# Maturing a nanobody against a bacterial FeoA domain protein, one design at a time

The target was a FeoA domain protein from bacteria, a small domain of a family associated with ferrous iron uptake. The binder was a nanobody, a single antibody domain that reaches its target mainly through three loops, CDR1, CDR2 and CDR3. Every structure and every effect on binding described here was predicted by computer, and none was measured at the bench.

Target sequence: MNNNSNEKHEHMNSEEDSSSGSAFPLTFASEGQKVRIVALKGGRGFQERLISMGFNAGDEIEIVQSRQQGSVLVASEGGRYILGGGMAQKIMVVQI

Starting nanobody sequence: QVQLVESGGGLVQAGGSLRLSCAASGFTGRVSAMAWYRQAPGKEREWVAAIFTGDGSTRYADSVKGRFTISRDNAKNTVYLQMNSLKPEDTAVYYCNVYELTRSGTIYDYWGQGTQVTVSA

Co-folded model of the target and the binder:
Amino acid sequence: MNNNSNEKHEHMNSEEDSSSGSAFPLTFASEGQKVRIVALKGGRGFQERLISMGFNAGDEIEIVQSRQQGSVLVASEGGRYILGGGMAQKIMVVQI
Amino acid sequence: QVQLVESGGGLVQAGGSLRLSCAASGFTGRVSAMAWYRQAPGKEREWVAAIFTGDGSTRYADSVKGRFTISRDNAKNTVYLQMNSLKPEDTAVYYCNVYELTRSGTIYDYWGQGTQVTVSA
């Protein structure tokens, strides 16, 4: 997408209402936690791949299962996906 | 400008302990989370532990649970990694990673240059 999207969520919420400023990579999330994607990190090709899988800034996802080595099973609009630790590290979220 | 300075690495025998420190400074926004990652030669960088500044909750990779403890000093934006019962498999460069949320809602993350931990058999 745009060249700055990997560090922030554009126009999503210029003043965060979320508690205590908890923007973090999806890797850190716990089972049962609901989060909103605020930014995708990585190169353009990687970001396009995540978007094609249904992971866009603004989307809400739920952590169904925390897995070993930082991977997670998530539920999104597009279904359930196992995201490896490398992918999860590049999906920035806030707690909802 | 943000600076992250890791220290505490070194050479230690298996079963030993080390404590890593990362002093973080220069933020204009709020630090939302602090973490440690590591990278062994020929391997991808992997997450080790994280601490959230709001509620102080912690998370650990399975490979270090029960042996490593992440903690922080709120007053100094310093994060620590206490590493006990070290194994040769823990040999890696350890990186401090800090997440900043600005008042405008922008999220930045920062990395230190790393500190080497070597665990001899």
């Amino acid at each position: 997408m745009n060249n700055n999207s990997n560090e922030k969520h554009e126009h999503m919420n210029s003043e965060e209402d979320s508690s205590s400023g908890s923007a973090f990579p999806l890797t850190f999330a716990s089972e049962g936690q609901k989060v909103r994607i605020v930014a995708l990190k990585g190169g353009r090709g990687f970001q396009e791949r995540l978007i094609s899988m249904g992971f866009n800034a603004g989307d809400e996802i739920e952590i169904v299962q925390s897995r070993q080595q930082g991977s997670v099973l998530v539920a999104s609009e597009g279904g359930r996906y196992i995201l490896g630790g490398g992918m999860a590290q590049k999906i920035m979220v806030v707690q909802i | 400008q943000v600076q992250l300075v890791e220290s505490g690495g070194g050479l230690v025998q298996a079963g030993g302990s080390l404590r890593l420190s990362c002093a973080a400074s220069g933020f204009t926004g709020r630090v939302s989370a602090m973490a440690w990652y590591r990278q062994a030669p020929g391997k991808e960088r992997e997450w080790v532990a994280a601490i959230f500044t709001g509620d102080g909750s912690t998370r650990y990779a399975d490979s270090v649970k029960g042996r490593f403890t992440i903690s922080r000093d709120n007053a100094k934006n310093t994060v620590y990694l206490q590493m006990n019962s070290l194994k040769p498999e823990d040999t890696a460069v350890y990186y401090c990673n800090v997440y900043e949320l600005t008042r405008s809602g922008t999220i930045y993350d920062y990395w230190g240059q790393g500190t080497q931990v070597t665990v001899s058999a």

Residues are numbered straight along each chain as shown, not by an antibody numbering scheme.

In the starting model, the nanobody sat over the target's Phe28, an exposed aromatic residue on a helix. The binder's Ala35, Trp47, Ala50, Phe52 and Tyr99 all lay against it. Around that center, the binder's CDR3 supplied Leu101 against the target's Gly21, Ile107 against Ala23, and Asp109 in a salt bridge with Lys41. From CDR2, Arg59 hydrogen-bonded to the target's Ser30.

Each design below carried one or two edits to the working design, meaning the best version found so far. Before reading past each heading, try to guess how the edits fared.

## 1. Ser32Leu and Ile107Phe

This design changed Ser32 in CDR1 and Ile107 in CDR3. Judged against the starting nanobody, the double variant's predicted hold on the target was firmer, so it became the working design. Ser32 had only brushed the target's Gly21 and Ala23, whereas Leu32 lay snugly against both. Ile107 had touched Ala23 alone; Phe107 reached Ser20, Ala23, Val38, Ala39 and Met92. More nonpolar surface on a largely nonpolar patch probably helped. The binder also shifted on the target, and the two edits arrived together, so neither can claim the gain.

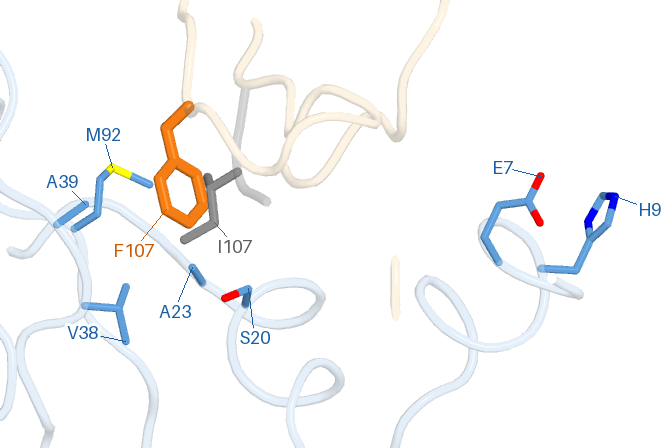
Close-up of Ile107Phe with the target's Ser20, Ala23, Val38, Ala39 and Met92, showing the old side chain in gray, the new one in orange and the target's residues in blue. Dashes in these pictures mark polar contacts in a single prediction; some don't hold up in repeat predictions, and the text doesn't count them.

## 2. Phe107Ile and Asp109Asn

Both edits fell in CDR3, the first returning position 107 to its original residue. Swapping in Phe107Ile and Asp109Asn was predicted to leave a much weaker binder of the target, and the working design stood unchanged. Phe107 had covered five target residues, while Asp109 had paired with the target's Lys41. The variant could not be placed reliably on the target, so its new contacts are unknown. One likely factor is charge: asparagine resembles aspartate in size but is neutral, and cannot form a salt bridge with lysine. The share owed to position 107 remains open.

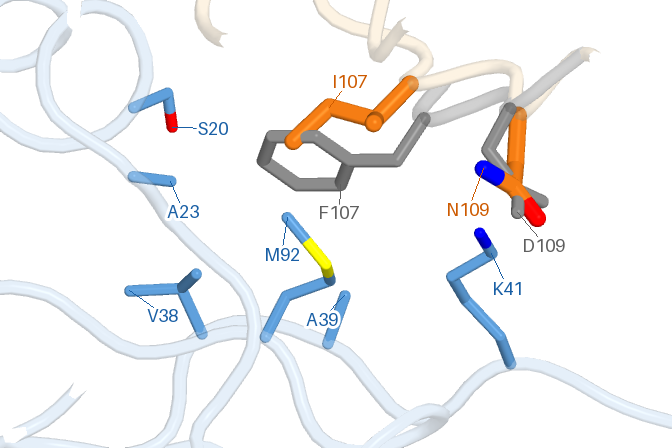
Close-up of Phe107Ile and Asp109Asn, with the variant laid onto the earlier design's pose, near the target's Ala23, Lys41 and Met92.

## 3. Leu101Met and Asp109Tyr

This design paired a change at Leu101 with another at Asp109, both in CDR3. Here was the call for Leu101Met with Asp109Tyr: predicted binding was sharply down, and the edits were dropped. In the working design, Leu101 rested on the target's Ser20, and Asp109 held its salt bridge with Lys41. Modelling gave no dependable arrangement for the variant. Methionine is a fairly mild replacement for leucine, so the loss of negative charge opposite Lys41 is the more obvious suspect, though the pair was never separated.

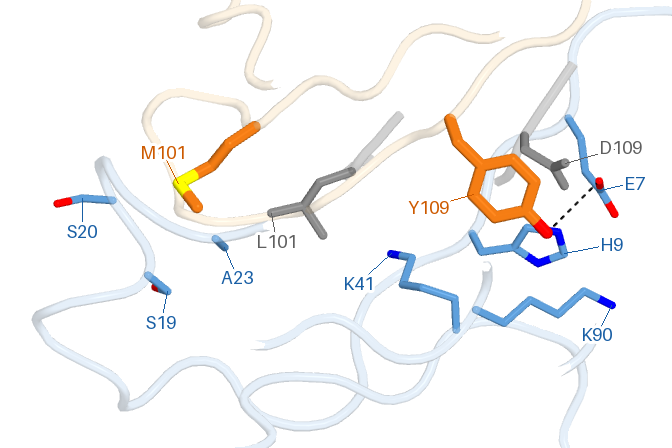
Close-up of Asp109Tyr and Leu101Met near the target's Ser20, Ala23 and Lys41.

## 4. Leu32Val and Ala50Glu

Here the edits sat on different loops, Leu32Val in CDR1 and Ala50Glu in CDR2. Within the binder, the paired change was predicted to decrease its affinity for the target by a large margin, so the working design kept Leu32 and Ala50. Leu32 had covered the target's Gly21 and Ala23, and Ala50 had lain against Phe28. No trustworthy pose emerged for the replacements. Glutamate would bring a charge to a position facing an aromatic ring, which is probably unfavorable. Valine is also shorter than leucine, and its contribution cannot be ruled out.

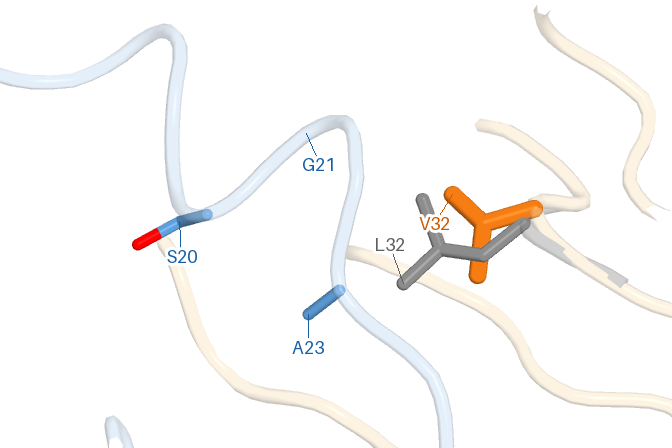
Close-up of Leu32Val, with the variant laid onto the earlier design's pose, near the target's Ser20, Gly21 and Ala23.

## 5. Ala35Leu and Tyr108Gly

This design enlarged Ala35 in CDR1 and stripped the side chain from Tyr108 in CDR3. Judged against the working design, the double variant's predicted hold on the target was far looser, and neither edit was kept. Ala35 had nestled against the target's Phe28, while Tyr108 had made only glancing contact with Lys41. The variant's position on the target was left uncertain. Leucine may have been too bulky for the space that alanine occupied beside Phe28. Glycine can also make a loop more flexible, so the cause stays unresolved.

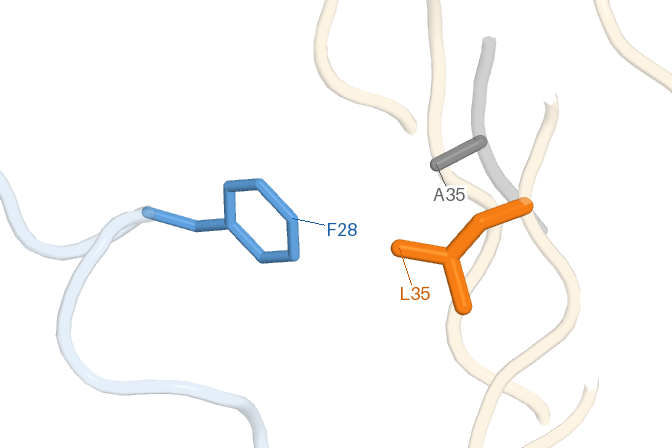
Close-up of Ala35Leu beside the target's Phe28.

## 6. Arg30Glu and Leu32Met

Both edits lay in CDR1, one reversing a charge and the other exchanging one nonpolar side chain for another. Swapping in Arg30Glu and Leu32Met was predicted to leave a much weaker binder of the target; the working design went forward as before. Arg30 had rested on the target's Gly21, and Leu32 on Gly21 and Ala23. The new contacts could not be read with any confidence. The charge reversal is the more drastic change, but Arg30 had no recorded charged partner, so the contacts do not explain the size of the loss.

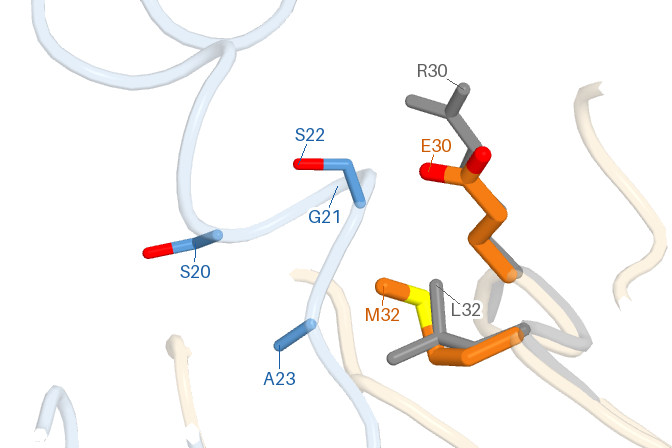
Close-up of Leu32Met and Arg30Glu, with the variant laid onto the earlier design's pose, near the target's Ser20, Gly21, Ser22 and Ala23.

## 7. Tyr108Met and Asp109His

Two neighboring CDR3 residues changed together. Here was the call for Tyr108Met with Asp109His: predicted binding was steeply down, and the pair was discarded. Tyr108 had contributed only a slight touch to the target's Lys41, whereas Asp109 had formed a salt bridge with that same lysine. The model did not settle on a credible placement for the variant. Histidine carries no negative charge, so it could not replace aspartate as lysine's partner. That is the likelier reason, although methionine's part was not tested separately.

## 8. Leu32Phe

This design carried a single edit, in CDR1, exchanging leucine for a larger aromatic residue. Within the binder, the Leu32Phe change was predicted to decrease its affinity for the target, so leucine stayed. Leu32 had covered the target's Gly21 and Ala23, two very small residues. How phenylalanine would meet them remained unclear, because the predicted pose was unreliable. The extra bulk may simply have suited this spot poorly. With no companion edit, the predicted loss belongs to this substitution alone.

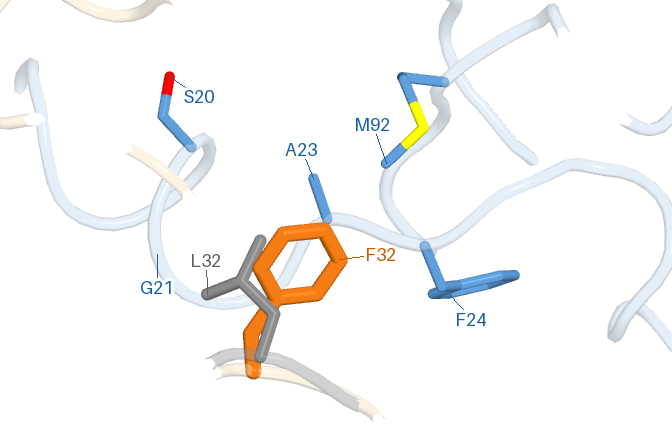
Close-up of Leu32Phe, with the variant laid onto the earlier design's pose, near the target's Gly21, Ala23 and Phe24.

## 9. Tyr99Trp and Tyr108Glu

Two CDR3 tyrosines were replaced, one by a larger aromatic residue and the other by an acid. Judged against the working design, the double variant's predicted hold on the target was firmer, and both edits were carried forward. Tyr99 had touched the target's Pro25, Phe28 and Met92; Trp99 kept all three and added Lys41 and Gln89. Tyr108 had scarcely met Lys41, whereas Glu108 formed a salt bridge with it. Elsewhere on the binder, Tyr37 and Asn97 gained hydrogen bonds to the target's Gln89, and the backbone of Phe107 gained one to Lys41. Greater aromatic surface and a matched charge plausibly both helped, but their shares cannot be divided.

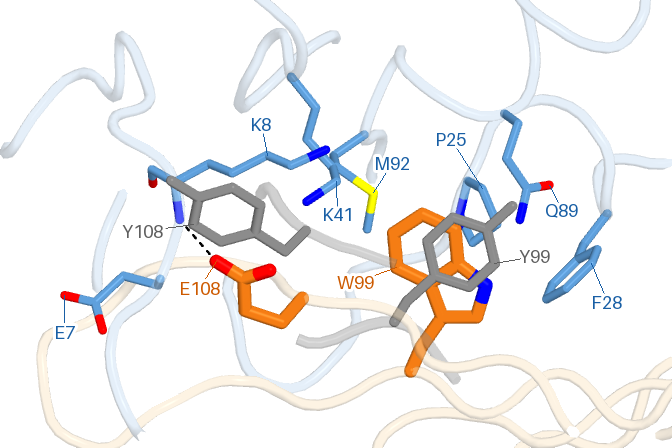
Close-up of Tyr99Trp and Tyr108Glu near the target's Pro25, Phe28, Lys41, Gln89 and Met92.

## 10. Leu32Met and Thr106Lys

This design again tried methionine at CDR1 position 32, now with a lysine at position 106 in CDR3. Swapping in Leu32Met and Thr106Lys was predicted to leave a weaker binder of the target, and the working design was retained. Leucine and methionine both rested on the target's Gly21, and position 106 had no lasting target contact before or after. The one recorded loss was Phe107's contact with the target's Ser20. That is a small change, and the contacts do not show which edit was responsible.

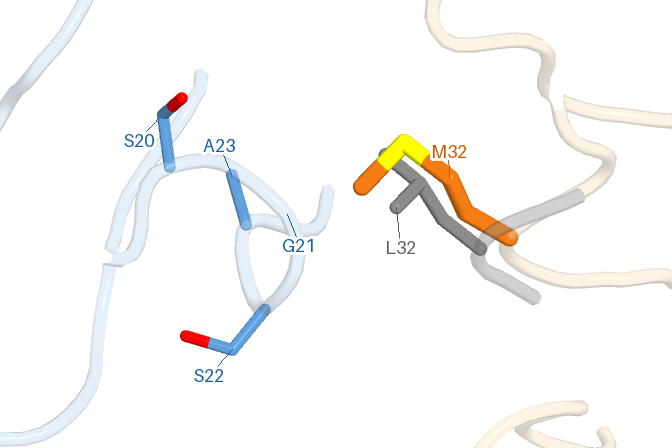
Close-up of Leu32Met near the target's Ser20, Gly21, Ser22 and Ala23.

## 11. Thr102Ser

A single, conservative edit in CDR3 exchanged one small hydroxyl-bearing residue for another. Here was the call for Thr102Ser: predicted binding was flat, and the working design kept its threonine. Neither residue held a steady contact with the target. The edit removed only a methyl group from a side chain outside the lasting interface, which probably explains why so little changed.

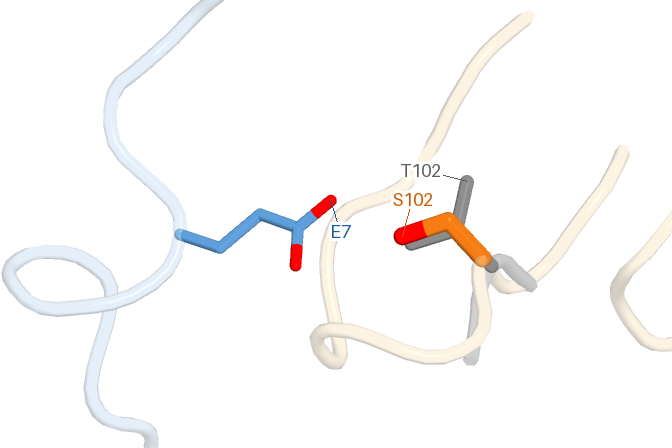
Close-up of Thr102Ser near the target's Glu7.

## 12. Arg59Ser and Phe107Leu

One edit shortened Arg59 in CDR2, and the other replaced the CDR3 aromatic at position 107. Within the binder, the two changes together were predicted to decrease its affinity for the target greatly, so both were rejected. Arg59 had hydrogen-bonded to the target's Ser30. Phe107 had spread over Ser20, Ala23, Val38, Ala39 and Met92, with its backbone bonded to Lys41. The variant's placement was too doubtful to interpret. Both replacements are smaller than the originals, so lost reach and lost surface are reasonable suspects, with no way to rank them.

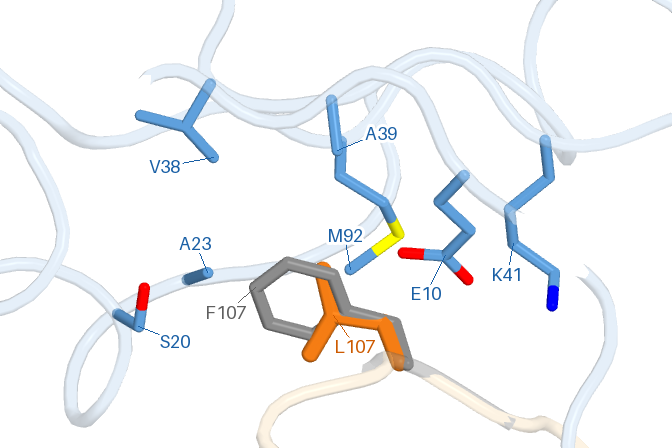
Close-up of Phe107Leu, with the variant laid onto the earlier design's pose, near the target's Ala23, Val38, Ala39, Lys41 and Met92.

## 13. Ala33Asp and Arg59Val

This design put an acid at position 33 in CDR1 and a nonpolar residue at position 59 in CDR2. Judged against the working design, the double variant's predicted hold on the target was much looser, and the original residues remained. Ala33 had lain against the target's Phe28, and Arg59 had hydrogen-bonded to Ser30. No secure pose was found for the new pair. Valine's side chain cannot hydrogen-bond, and aspartate would place a charge near an aromatic ring. Either could have been costly.

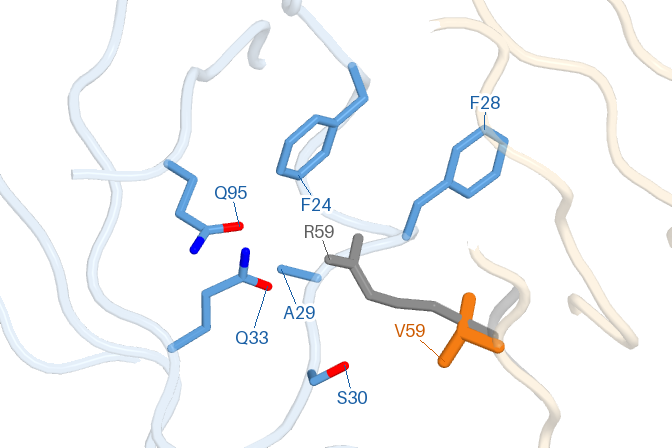
Close-up of Arg59Val, with the variant laid onto the earlier design's pose, near the target's Phe28, Ala29 and Ser30.

## 14. Gly105Tyr and Phe107Arg

Both edits lay in CDR3, adding a large side chain at 105 and a charged one at 107. Swapping in Gly105Tyr and Phe107Arg was predicted to leave a far weaker binder of the target, and the working design was untouched. Gly105 had made no stable target contact, while Phe107 had covered a mostly nonpolar patch that included the target's Ala23, Val38 and Met92. Where the new side chains would go could not be established. Arginine's positive charge is probably a poor match for that patch, though the bulky tyrosine may also have disturbed the loop.

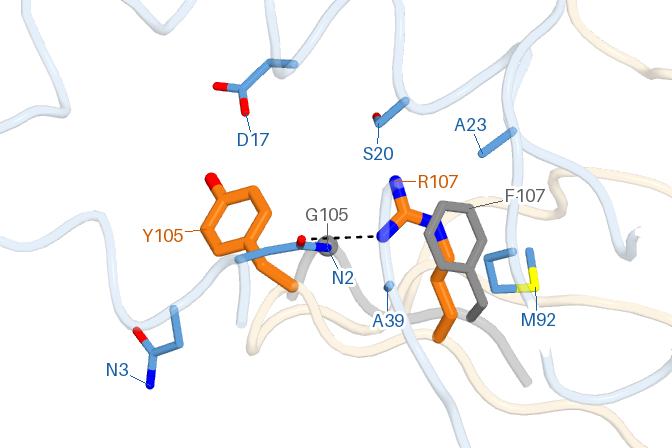
Close-up of Phe107Arg and Gly105Tyr near the target's Ser20, Ala23, Ala39 and Met92.

## 15. Arg59His and Thr106Val

This design changed Arg59 in CDR2 and Thr106 in CDR3. Here was the call for Arg59His with Thr106Val: predicted binding was down by a wide margin, so neither edit advanced. Arg59 had hydrogen-bonded to the target's Ser30, whereas Thr106 had no steady contact to lose. The new complex could not be modelled convincingly. Histidine can hydrogen-bond but is shorter than arginine, so insufficient reach is a plausible cause. The valine came along with it, which leaves some doubt.

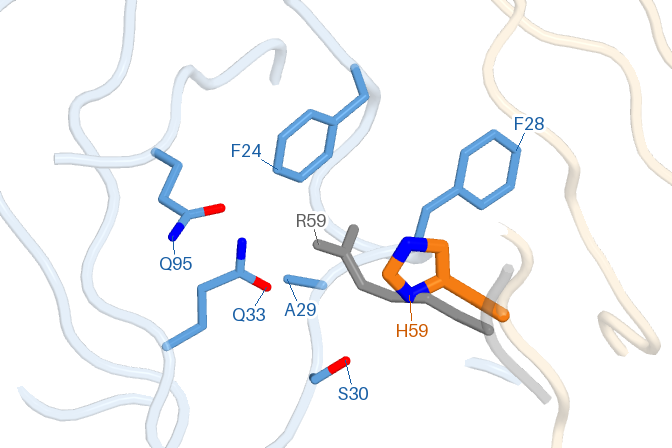
Close-up of Arg59His near the target's Phe28, Ala29 and Ser30.

## 16. Arg30Leu and Leu101Tyr

One edit removed a charge from CDR1, and the other placed an aromatic residue in CDR3. Within the binder, the combined change was predicted not to alter its affinity for the target, and the working design stayed in place. Arg30 had rested on the target's Gly21 and Leu101 on Ser20, yet neither replacement kept a steady contact. Losing two contacts without a predicted penalty suggests that they mattered little, or that something unrecorded compensated. The contacts alone do not decide between these readings.

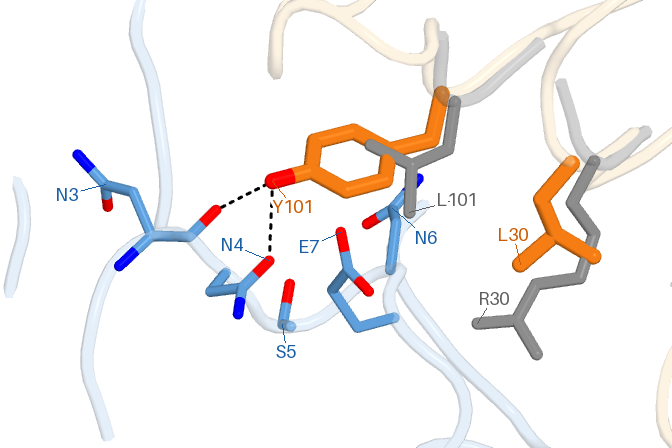
Close-up of Leu101Tyr and Arg30Leu, with the old binder laid onto the new pose, near the target's Asn3, Asn4, Ser5, Asn6 and Glu7.

## 17. Phe52Thr and Asp109Thr

Threonine replaced an aromatic residue in CDR2 and an acid in CDR3. Judged against the working design, the double variant's predicted hold on the target was looser, and both original residues were kept. Phe52 had touched the target's Phe24 and Phe28; Thr52 reached only Phe24. Asp109, modelled here with a hydrogen bond to the target's Gln89, gave way to a threonine with no steady contact. Asn97 also lost its bond to Gln89. New contacts from Arg59 to Phe28 and Ala29, and from Phe107 to Lys41, evidently did not make up the difference. Less aromatic surface is one likely reason.

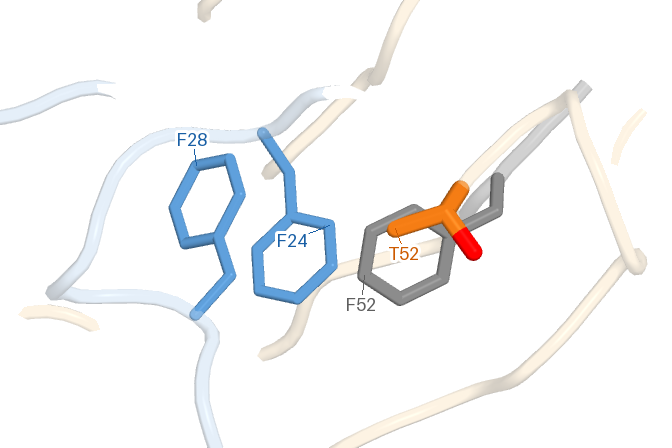
Close-up of Phe52Thr near the target's Phe24 and Phe28.

## 18. Thr102Ile and Glu108Tyr

Both edits were in CDR3, and the second restored the tyrosine originally found at position 108. Swapping in Thr102Ile and Glu108Tyr was predicted to leave a weaker binder of the target, so Glu108 held its place in the working design. Glu108 had formed a salt bridge with the target's Lys41, while Tyr108 merely grazed it. Position 102 had no lasting contact with either residue. The missing charge pair is the most visible explanation, but an effect from isoleucine cannot be excluded.

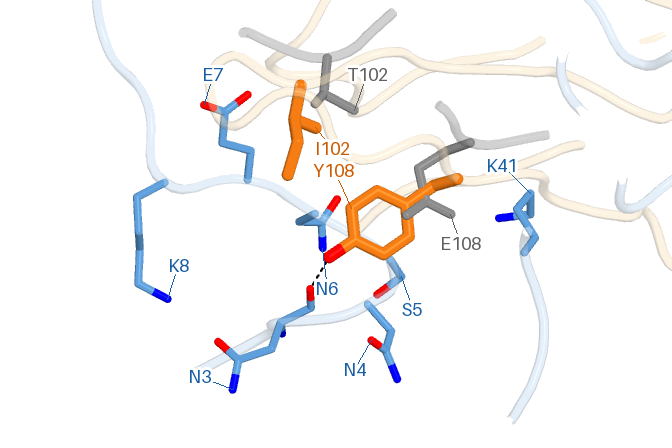
Close-up of Glu108Tyr and Thr102Ile near the target's Glu7, Lys8 and Lys41.

## 19. Ala50Ile

A single edit enlarged a small nonpolar residue in CDR2. Here was the call for Ala50Ile: predicted binding was strongly up, and the variant became the working design. Both alanine and isoleucine lay against the target's Phe28, but isoleucine offered more nonpolar surface, which probably suited the aromatic ring. Contacts changed elsewhere too. The binder's Glu44 reached the target's Gln69, Glu46 reached Gln68, and Trp47 formed a backbone-to-backbone hydrogen bond with Gln68. In exchange, Trp47 left Thr27 and Phe28, and Tyr37 lost its hydrogen bond to Gln89. Because the edit stood alone, the predicted gain can be credited to it.

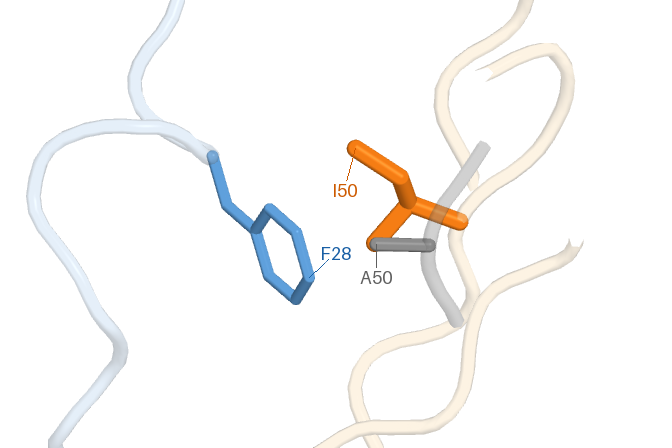
Close-up of Ala50Ile beside the target's Phe28.

## The final design

The last working design was also the best overall, and it was predicted to bind far more strongly than the starting nanobody. It carried Ser32Leu, Ala50Ile, Tyr99Trp, Ile107Phe and Tyr108Glu.

Final nanobody sequence: QVQLVESGGGLVQAGGSLRLSCAASGFTGRVLAMAWYRQAPGKEREWVAIIFTGDGSTRYADSVKGRFTISRDNAKNTVYLQMNSLKPEDTAVYYCNVWELTRSGTFEDYWGQGTQVTVSA

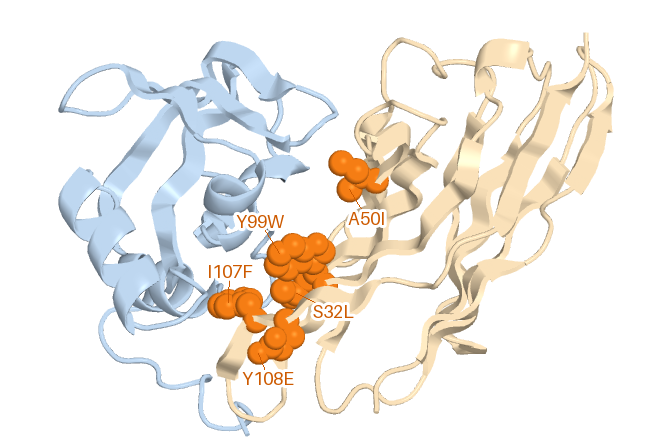
The whole final complex, with the target in pale blue, the binder in pale orange and the side chains that differ from the start shown as orange spheres.

## What this target wants from a binder

The predictions favor a binder built around the target's Phe28. Position 50 gave the clearest lesson: isoleucine alone brought a large predicted gain, while glutamate appeared in a pair that failed badly. Phe52 and Trp99 add aromatic surface nearby, although the evidence for each came from paired edits. Positions 33 and 35 are best left as alanine, since the pairs containing Asp33 or Leu35 fared poorly.

Next to this center, the predictions favor phenylalanine at 107, over the patch formed by the target's Ala23, Ala39 and Met92. Isoleucine, leucine and arginine there all belonged to pairs with large predicted losses. Leucine suits position 32: phenylalanine was worse on its own, and valine and methionine were worse in company.

The target's Lys41 calls for negative charge. Every pair that removed Asp109 lost predicted binding, and Glu108 seemed to help, though never in isolation. Arg59 should also stay, as its side chain hydrogen-bonds to Ser30 and Ser66 and to the backbone of Phe28 and Ala29 in the final model. Serine, valine and histidine all accompanied large losses there.

Some positions look more forgiving. Serine at 102 changed little, as did Leu30 and Tyr101 together, but glutamate at 30 came with a severe loss. Overall, the predictions favor nonpolar bulk where it fits, acids facing Lys41 and arginine at 59, and they advise against placing charge beside Phe28 or on the patch under Phe107.